# Side-chain changes in a minibinder against a major tropism determinant N-terminal domain-containing protein

The target was a bacterial major tropism determinant N-terminal domain-containing protein.

Target sequence: MSEIKIRRRSRDLPITLSTATASATTIRMEDFAGGVVELGTMSTNATSLQMWGASTDTGPYRRVYKTDGSVADITLAPSTTDGRIYALPDEVFALQFLRVVSATTNSTGTVGIVTLKS

Starting binder sequence: GKEEDKKLSKLFNKFKSPKEFIKRFYKLSKLNGLSYPNKKETDKNLKSYYDVFKKYKELRGDEKYKKENKSKFESIRNLLRFFKQGDEELKNQ

All structures and binding outcomes described here were predicted by computation, and none was measured.

## 1. N78→F

In the binder's fourth helix, N78 hydrogen-bonded to the backbone of target V111 and lay against I113. With N78→F, the design was predicted to bind better and became the current lead.

The phenylalanine gave up the hydrogen bond but spread across target E38, L39, G40, V111, G112 and I113. Glycines leave this patch open, so a broad ring probably buried surface that asparagine could not cover. Elsewhere, binder S35 gained a hydrogen bond to target D57.

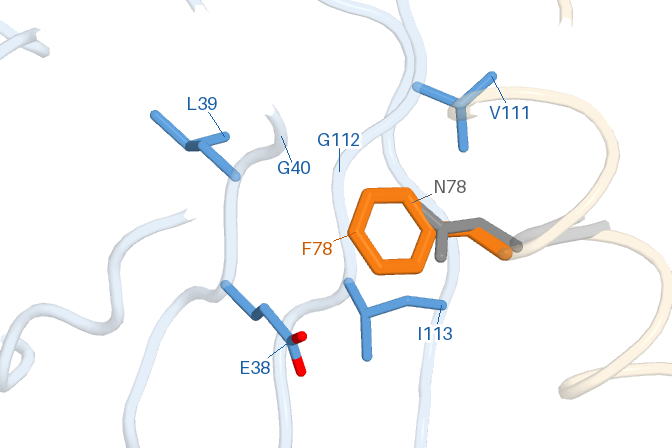
Binder N78→F beside target E38, L39, G40 and V111 to I113, with the old side chain gray, the new one orange and the target's residues blue. Dashes in these pictures mark polar contacts in a single prediction; the text counts only contacts that most of the models share.

## 2. L34→F

L34, in the loop after the binder's second helix, rested on target L13, P14 and I27. Predicted binding was far weaker with L34→F, and the change was dropped.

The ring kept those partners and added target T25, while binder S35 lost its bond to D57. Residue 34 sits between G33 and S35, which pair with the target's backbone, and extra bulk may have strained that arrangement.

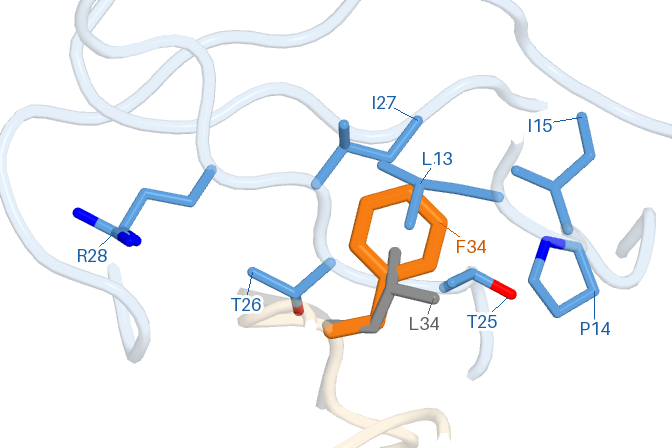
Binder L34→F with target L13 to I15 and T25 to R28.

## 3. N45→I

N45, in the binder's third helix, only grazed target T16 and G109. The N45→I design came out ahead in the prediction and replaced the current lead.

Isoleucine settled against both residues, plausibly because a branched nonpolar group suited a threonine methyl and an exposed glycine better than an amide did. Binder F25 also reached target P14. Binder K70 moved its hydrogen bond from the target backbone at T80 to T81 and left T41, while F78 lost contact with G40.

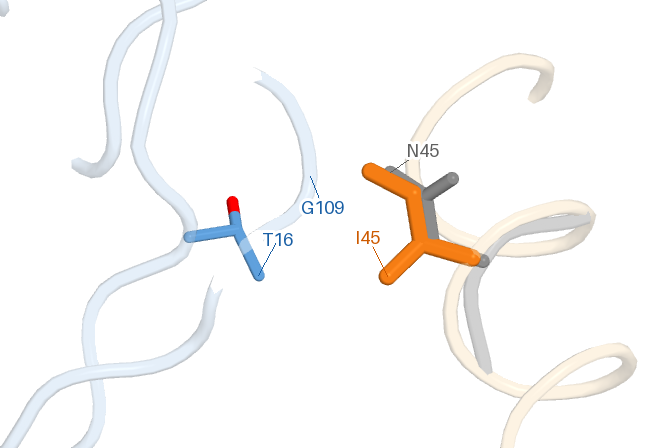
Binder N45→I with target T16 and G109.

## 4. R81→K and F82→L

In the binder's fourth helix, R81 formed salt bridges with target D12 and E38 and leaned on I113, while F82 covered P14. Together, R81→K and F82→L were predicted to destabilize the complex severely, and neither was kept.

The binder could no longer be placed reliably, leaving no new contacts to interpret. Lysine lacks arginine's wide, forked charged group, and leucine lacks a flat face to set against proline. Either loss, or both, could have been responsible.

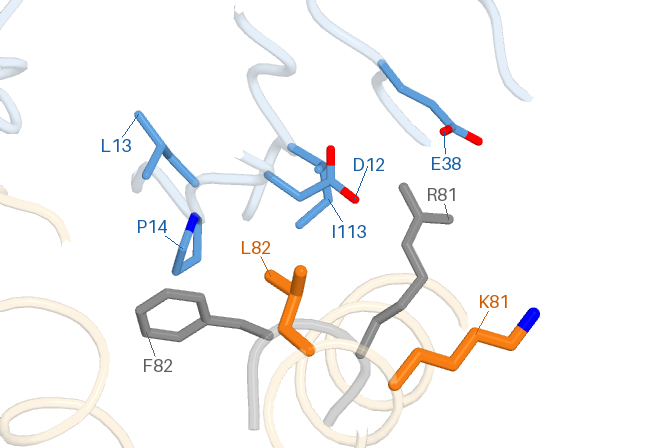
Binder R81→K and F82→L with target D12, L13, P14, E38 and I113.

## 5. F12→Y

F12, in the binder's first helix, had no lasting contact with the target. F12→Y scored level with the current lead and was not adopted.

Tyrosine also stayed clear of the target, so its hydroxyl presumably added nothing at the interface. The salt bridge from binder E89 to target R11 disappeared without apparent cost.

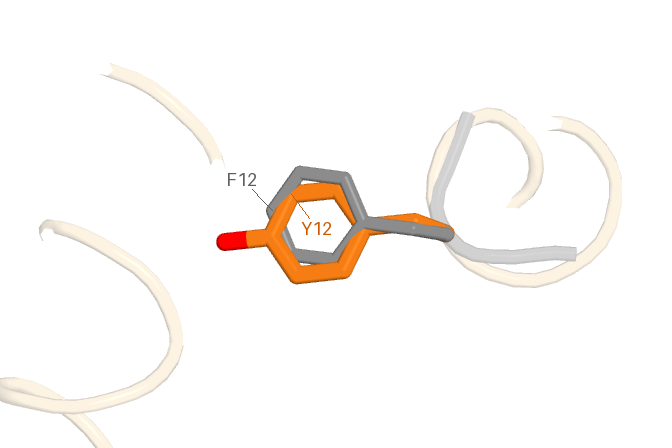
Binder F12→Y, with no target residue near enough to show.

## 6. L34→F

This round applied L34→F to the lead containing I45, where the loop leucine still lay on target L13, P14 and I27. The design scored far below the current lead and was discarded.

The ring again added target T25. Binder E41 gained a hydrogen bond to target S23, and F78 returned to G40. A large predicted loss despite added contacts, now seen in both backgrounds, suggested that phenylalanine fitted this loop poorly.

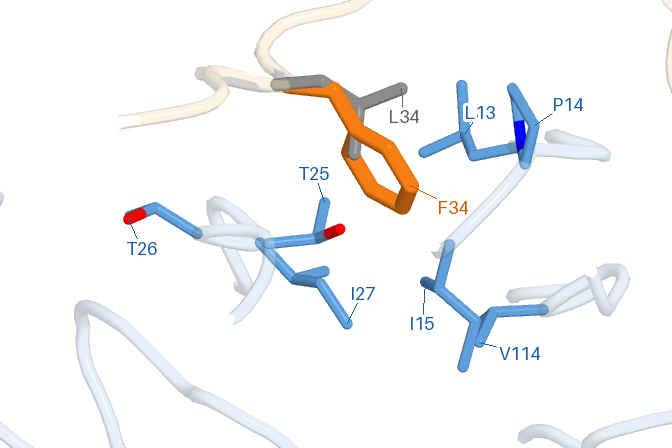
Binder L34→F with target L13 to I15, T25 to I27 and V114.

## 7. L34→V and E74→F

Binder L34 contacted target L13, P14 and I27. E74, in the fourth helix, lay along target G40 and T41 and hydrogen-bonded to the backbone and side chain of T41. The combination of L34→V and E74→F was predicted to stabilize the complex, and both were carried forward in a new lead.

V34 touched only L13, while F74 traded the hydrogen bonds for contact spanning G40, T41 and G83. Binder Y36 reached target T16, K70 regained T41, and the S71 backbone bonded to T41, although F78 left V111. A smaller residue may have eased the loop's fit, or the ring may have helped by covering more surface. This round could not separate the two.

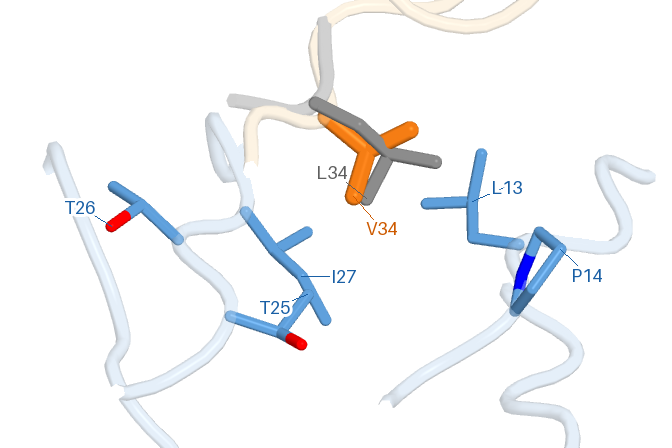
Binder L34→V with target L13, P14 and T25 to I27.

## 8. S35→L

In the binder's loop, S35 made a backbone-to-backbone hydrogen bond with target T26. S35→L left predicted binding about the same and was set aside.

Leucine preserved the bond and also touched target D57. The position probably contributed mainly through its backbone, and a carboxylate offers little to a nonpolar side chain.

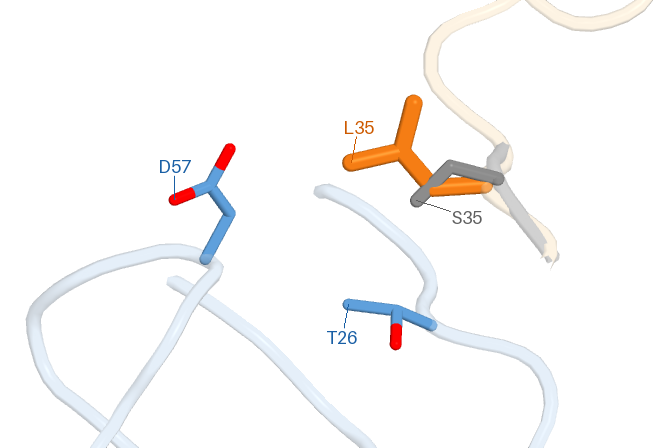
Binder S35→L with target T26 and D57.

## 9. K57→L

K57, in the binder's third helix, made no persistent target contact. With K57→L, the design came out even in the prediction, so lysine stayed.

Leucine found no partner either. Removing this charge apparently mattered little outside the interface.

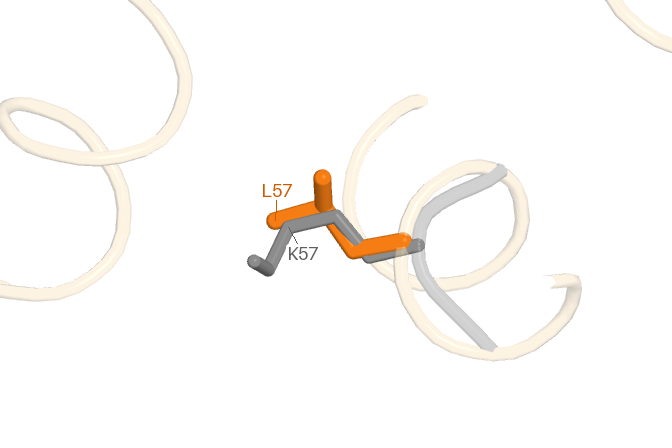
Binder K57→L, with no target residue within drawing distance.

## 10. E41→Q

E41, in the binder's third helix, brushed target S23 and T108. E41→Q was predicted to bind about as well as the current lead and was not retained.

Glutamine was similarly peripheral, skimming S18 as well as S23 and T108. These small, uncharged target residues seemed indifferent to the choice of acid or amide.

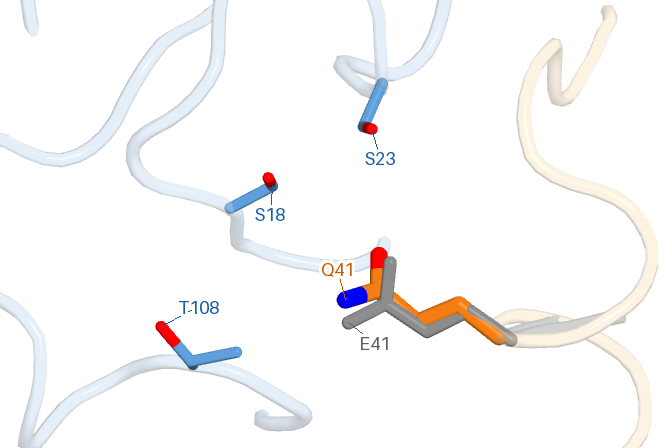
Binder E41→Q with target S18, S23 and T108.

## 11. Y49→L

From the binder's third helix, Y49 hydrogen-bonded to the backbone of target G109 and rested against V111. Predicted binding was essentially unchanged by Y49→L, and tyrosine was kept.

Leucine lost the bond and only just reached G109 and V111, while binder I45 renewed its contact with target T16. The tyrosine's interactions were evidently dispensable, perhaps because water can readily replace such a hydrogen bond.

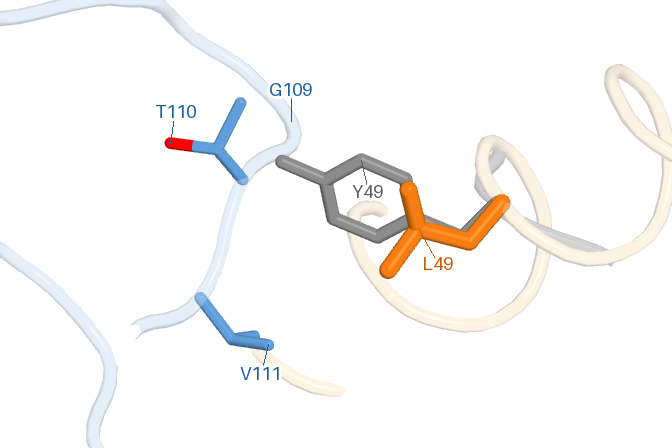
Binder Y49→L with target G109, T110 and V111.

## 12. K47→E and S48→D

Neither K47 nor S48, both in the binder's third helix, consistently touched the target. The design with K47→E and S48→D scored on a par with the current lead, which stood.

Neither acid engaged the target, which probably explained the tolerance of added negative charge. Other contacts shifted without net effect: binder F74 reached target D82, for example, while Y49 and K70 lost their hydrogen bonds to the target backbone.

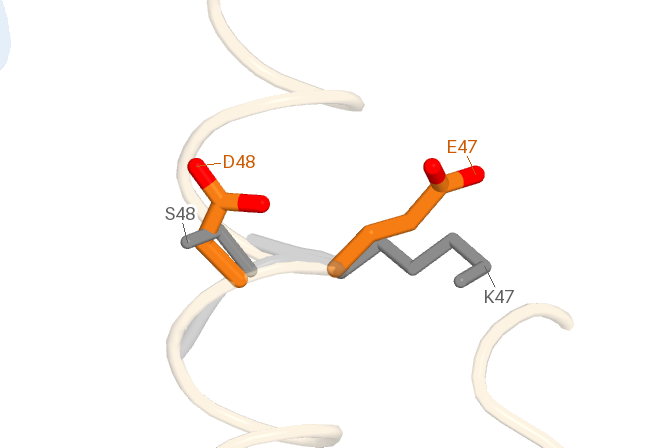
Binder K47→E and S48→D, with no target residue close enough to appear.

## 13. F53→M

F53, also in the binder's third helix, had no regular partner on the target. F53→M was predicted to leave the complex about as stable and was not taken up.

Methionine likewise made no lasting contact, and its nonpolar chain presumably substituted adequately within the binder.

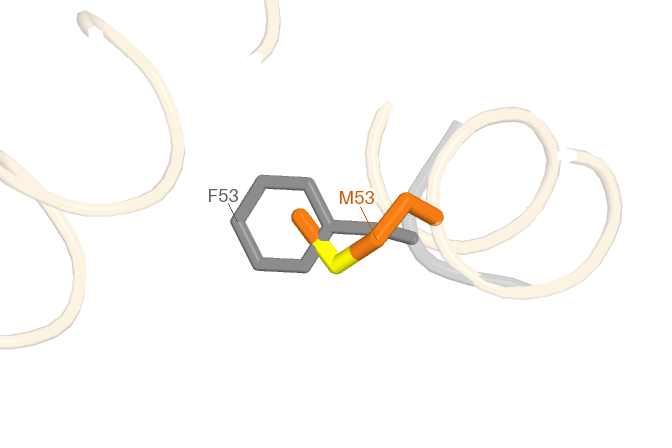
Binder F53→M, with no target residue in range.

## 14. F74→E and K84→E

In the binder's fourth helix, F74 covered target G40, T41 and G83, whereas K84 made no sustained contact. F74→E with K84→E came out level in the prediction, and the current lead remained.

E74 recovered its hydrogen bonds to T41, and E84 stayed free. Binder K70 lost contact with T41 and S71 lost its bond there, while F78 regained V111. Polar bonding may have roughly replaced the ring's coverage, unless the two changes offset each other.

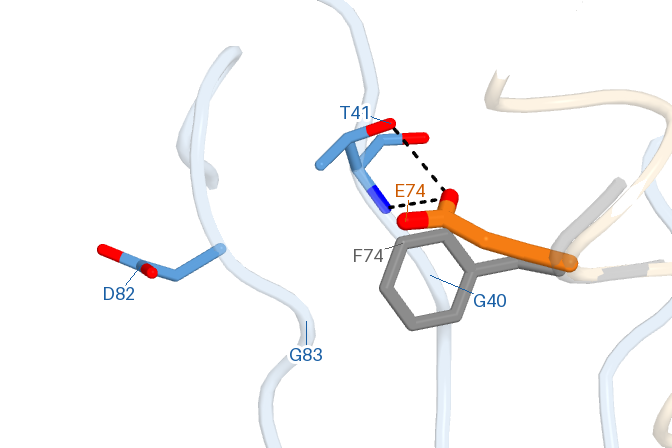
Binder F74→E with target G40, T41, D82 and G83.

## 15. K84→E

Here K84→E was made alone, at a position in the binder's fourth helix that did not engage the target. Predicted binding was neither stronger nor weaker, and the change was left out.

E84 again had no partner. It was therefore unlikely to have masked an effect of F74→E in round 14.

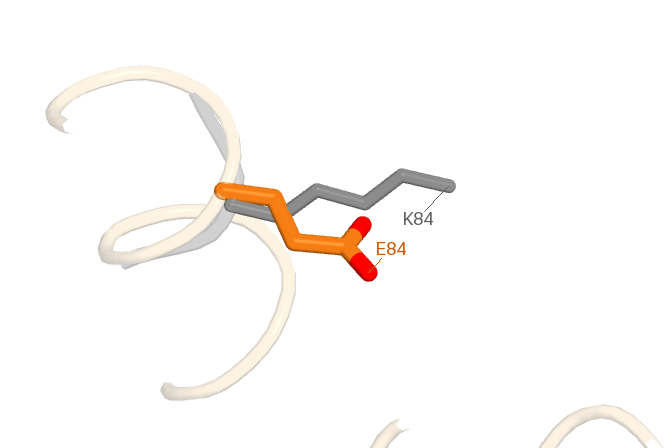
Binder K84→E, with no target residue nearby to draw.

## 16. Y49→L and F74→E

Binder Y49, in the third helix, bonded to target G109 and touched V111, while F74, in the fourth, lay over G40, T41 and G83. Combining Y49→L and F74→E gave a design that scored about the same as the current lead, and neither was adopted.

L49 merely skimmed G109, E74 bonded to T41 again, and binder S75 shifted its packing from target V111 to T110. Restoring glutamate had again carried no clear predicted cost. This pointed to V34 as the likelier source of the gain in round 7, although L34→V was never tested alone.

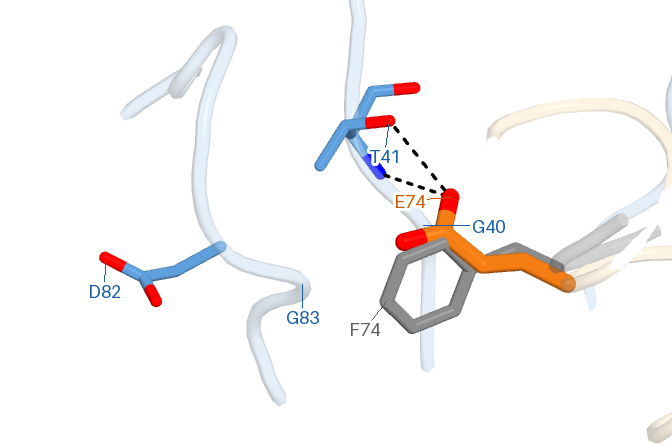
Binder F74→E with target G40, T41, D82 and G83.

## The resulting design

The best design came from round 7 and carried L34→V, N45→I, E74→F and N78→F. It was predicted to bind far better than the starting binder, with a confidently modelled interface.

Final binder sequence: GKEEDKKLSKLFNKFKSPKEFIKRFYKLSKLNGVSYPNKKETDKILKSYYDVFKKYKELRGDEKYKKENKSKFFSIRFLLRFFKQGDEELKNQ

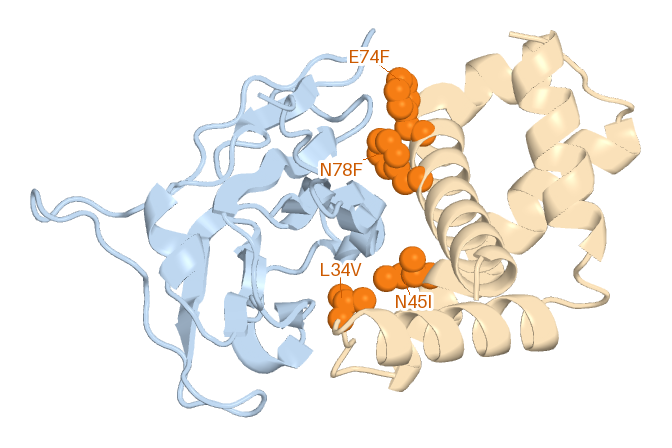
The whole final complex, with the target pale blue, the binder pale orange and the side chains that differ from the start as orange spheres.

## What the predictions favor against this target

The binder's fourth helix carried much of the interface. The predictions favored a broad aromatic side chain at 78, over target E38, L39, G112 and I113. They also favored retaining R81, which bridged target D12 and E38, together with F82 on P14, although these were only changed as a pair. Position 74 accepted either a ring or a hydrogen-bonding glutamate beside target T41. Binder S75, L79 and Q85 contacted target V111, P14 and D12 respectively, but were never varied.

The binder's loop supplied the other main contact, with the G33 and S35 backbones bonded to target R28 and T26, and the untested Y36 and N38 bonded to P14 and S23. At 34, the predictions favored a compact aliphatic residue against target L13, probably valine. In the third helix, they preferred nonpolar isoleucine to asparagine at 45, facing target G109 and T16.

The changes to avoid were phenylalanine at 34 and the joint replacement of R81 and F82 with lysine and leucine. Substitutions at 35, 41 and 49, or outside the interface, brought no predicted benefit. Added contact was favored where it appeared to cover open target surface, and disfavored where it probably crowded the loop.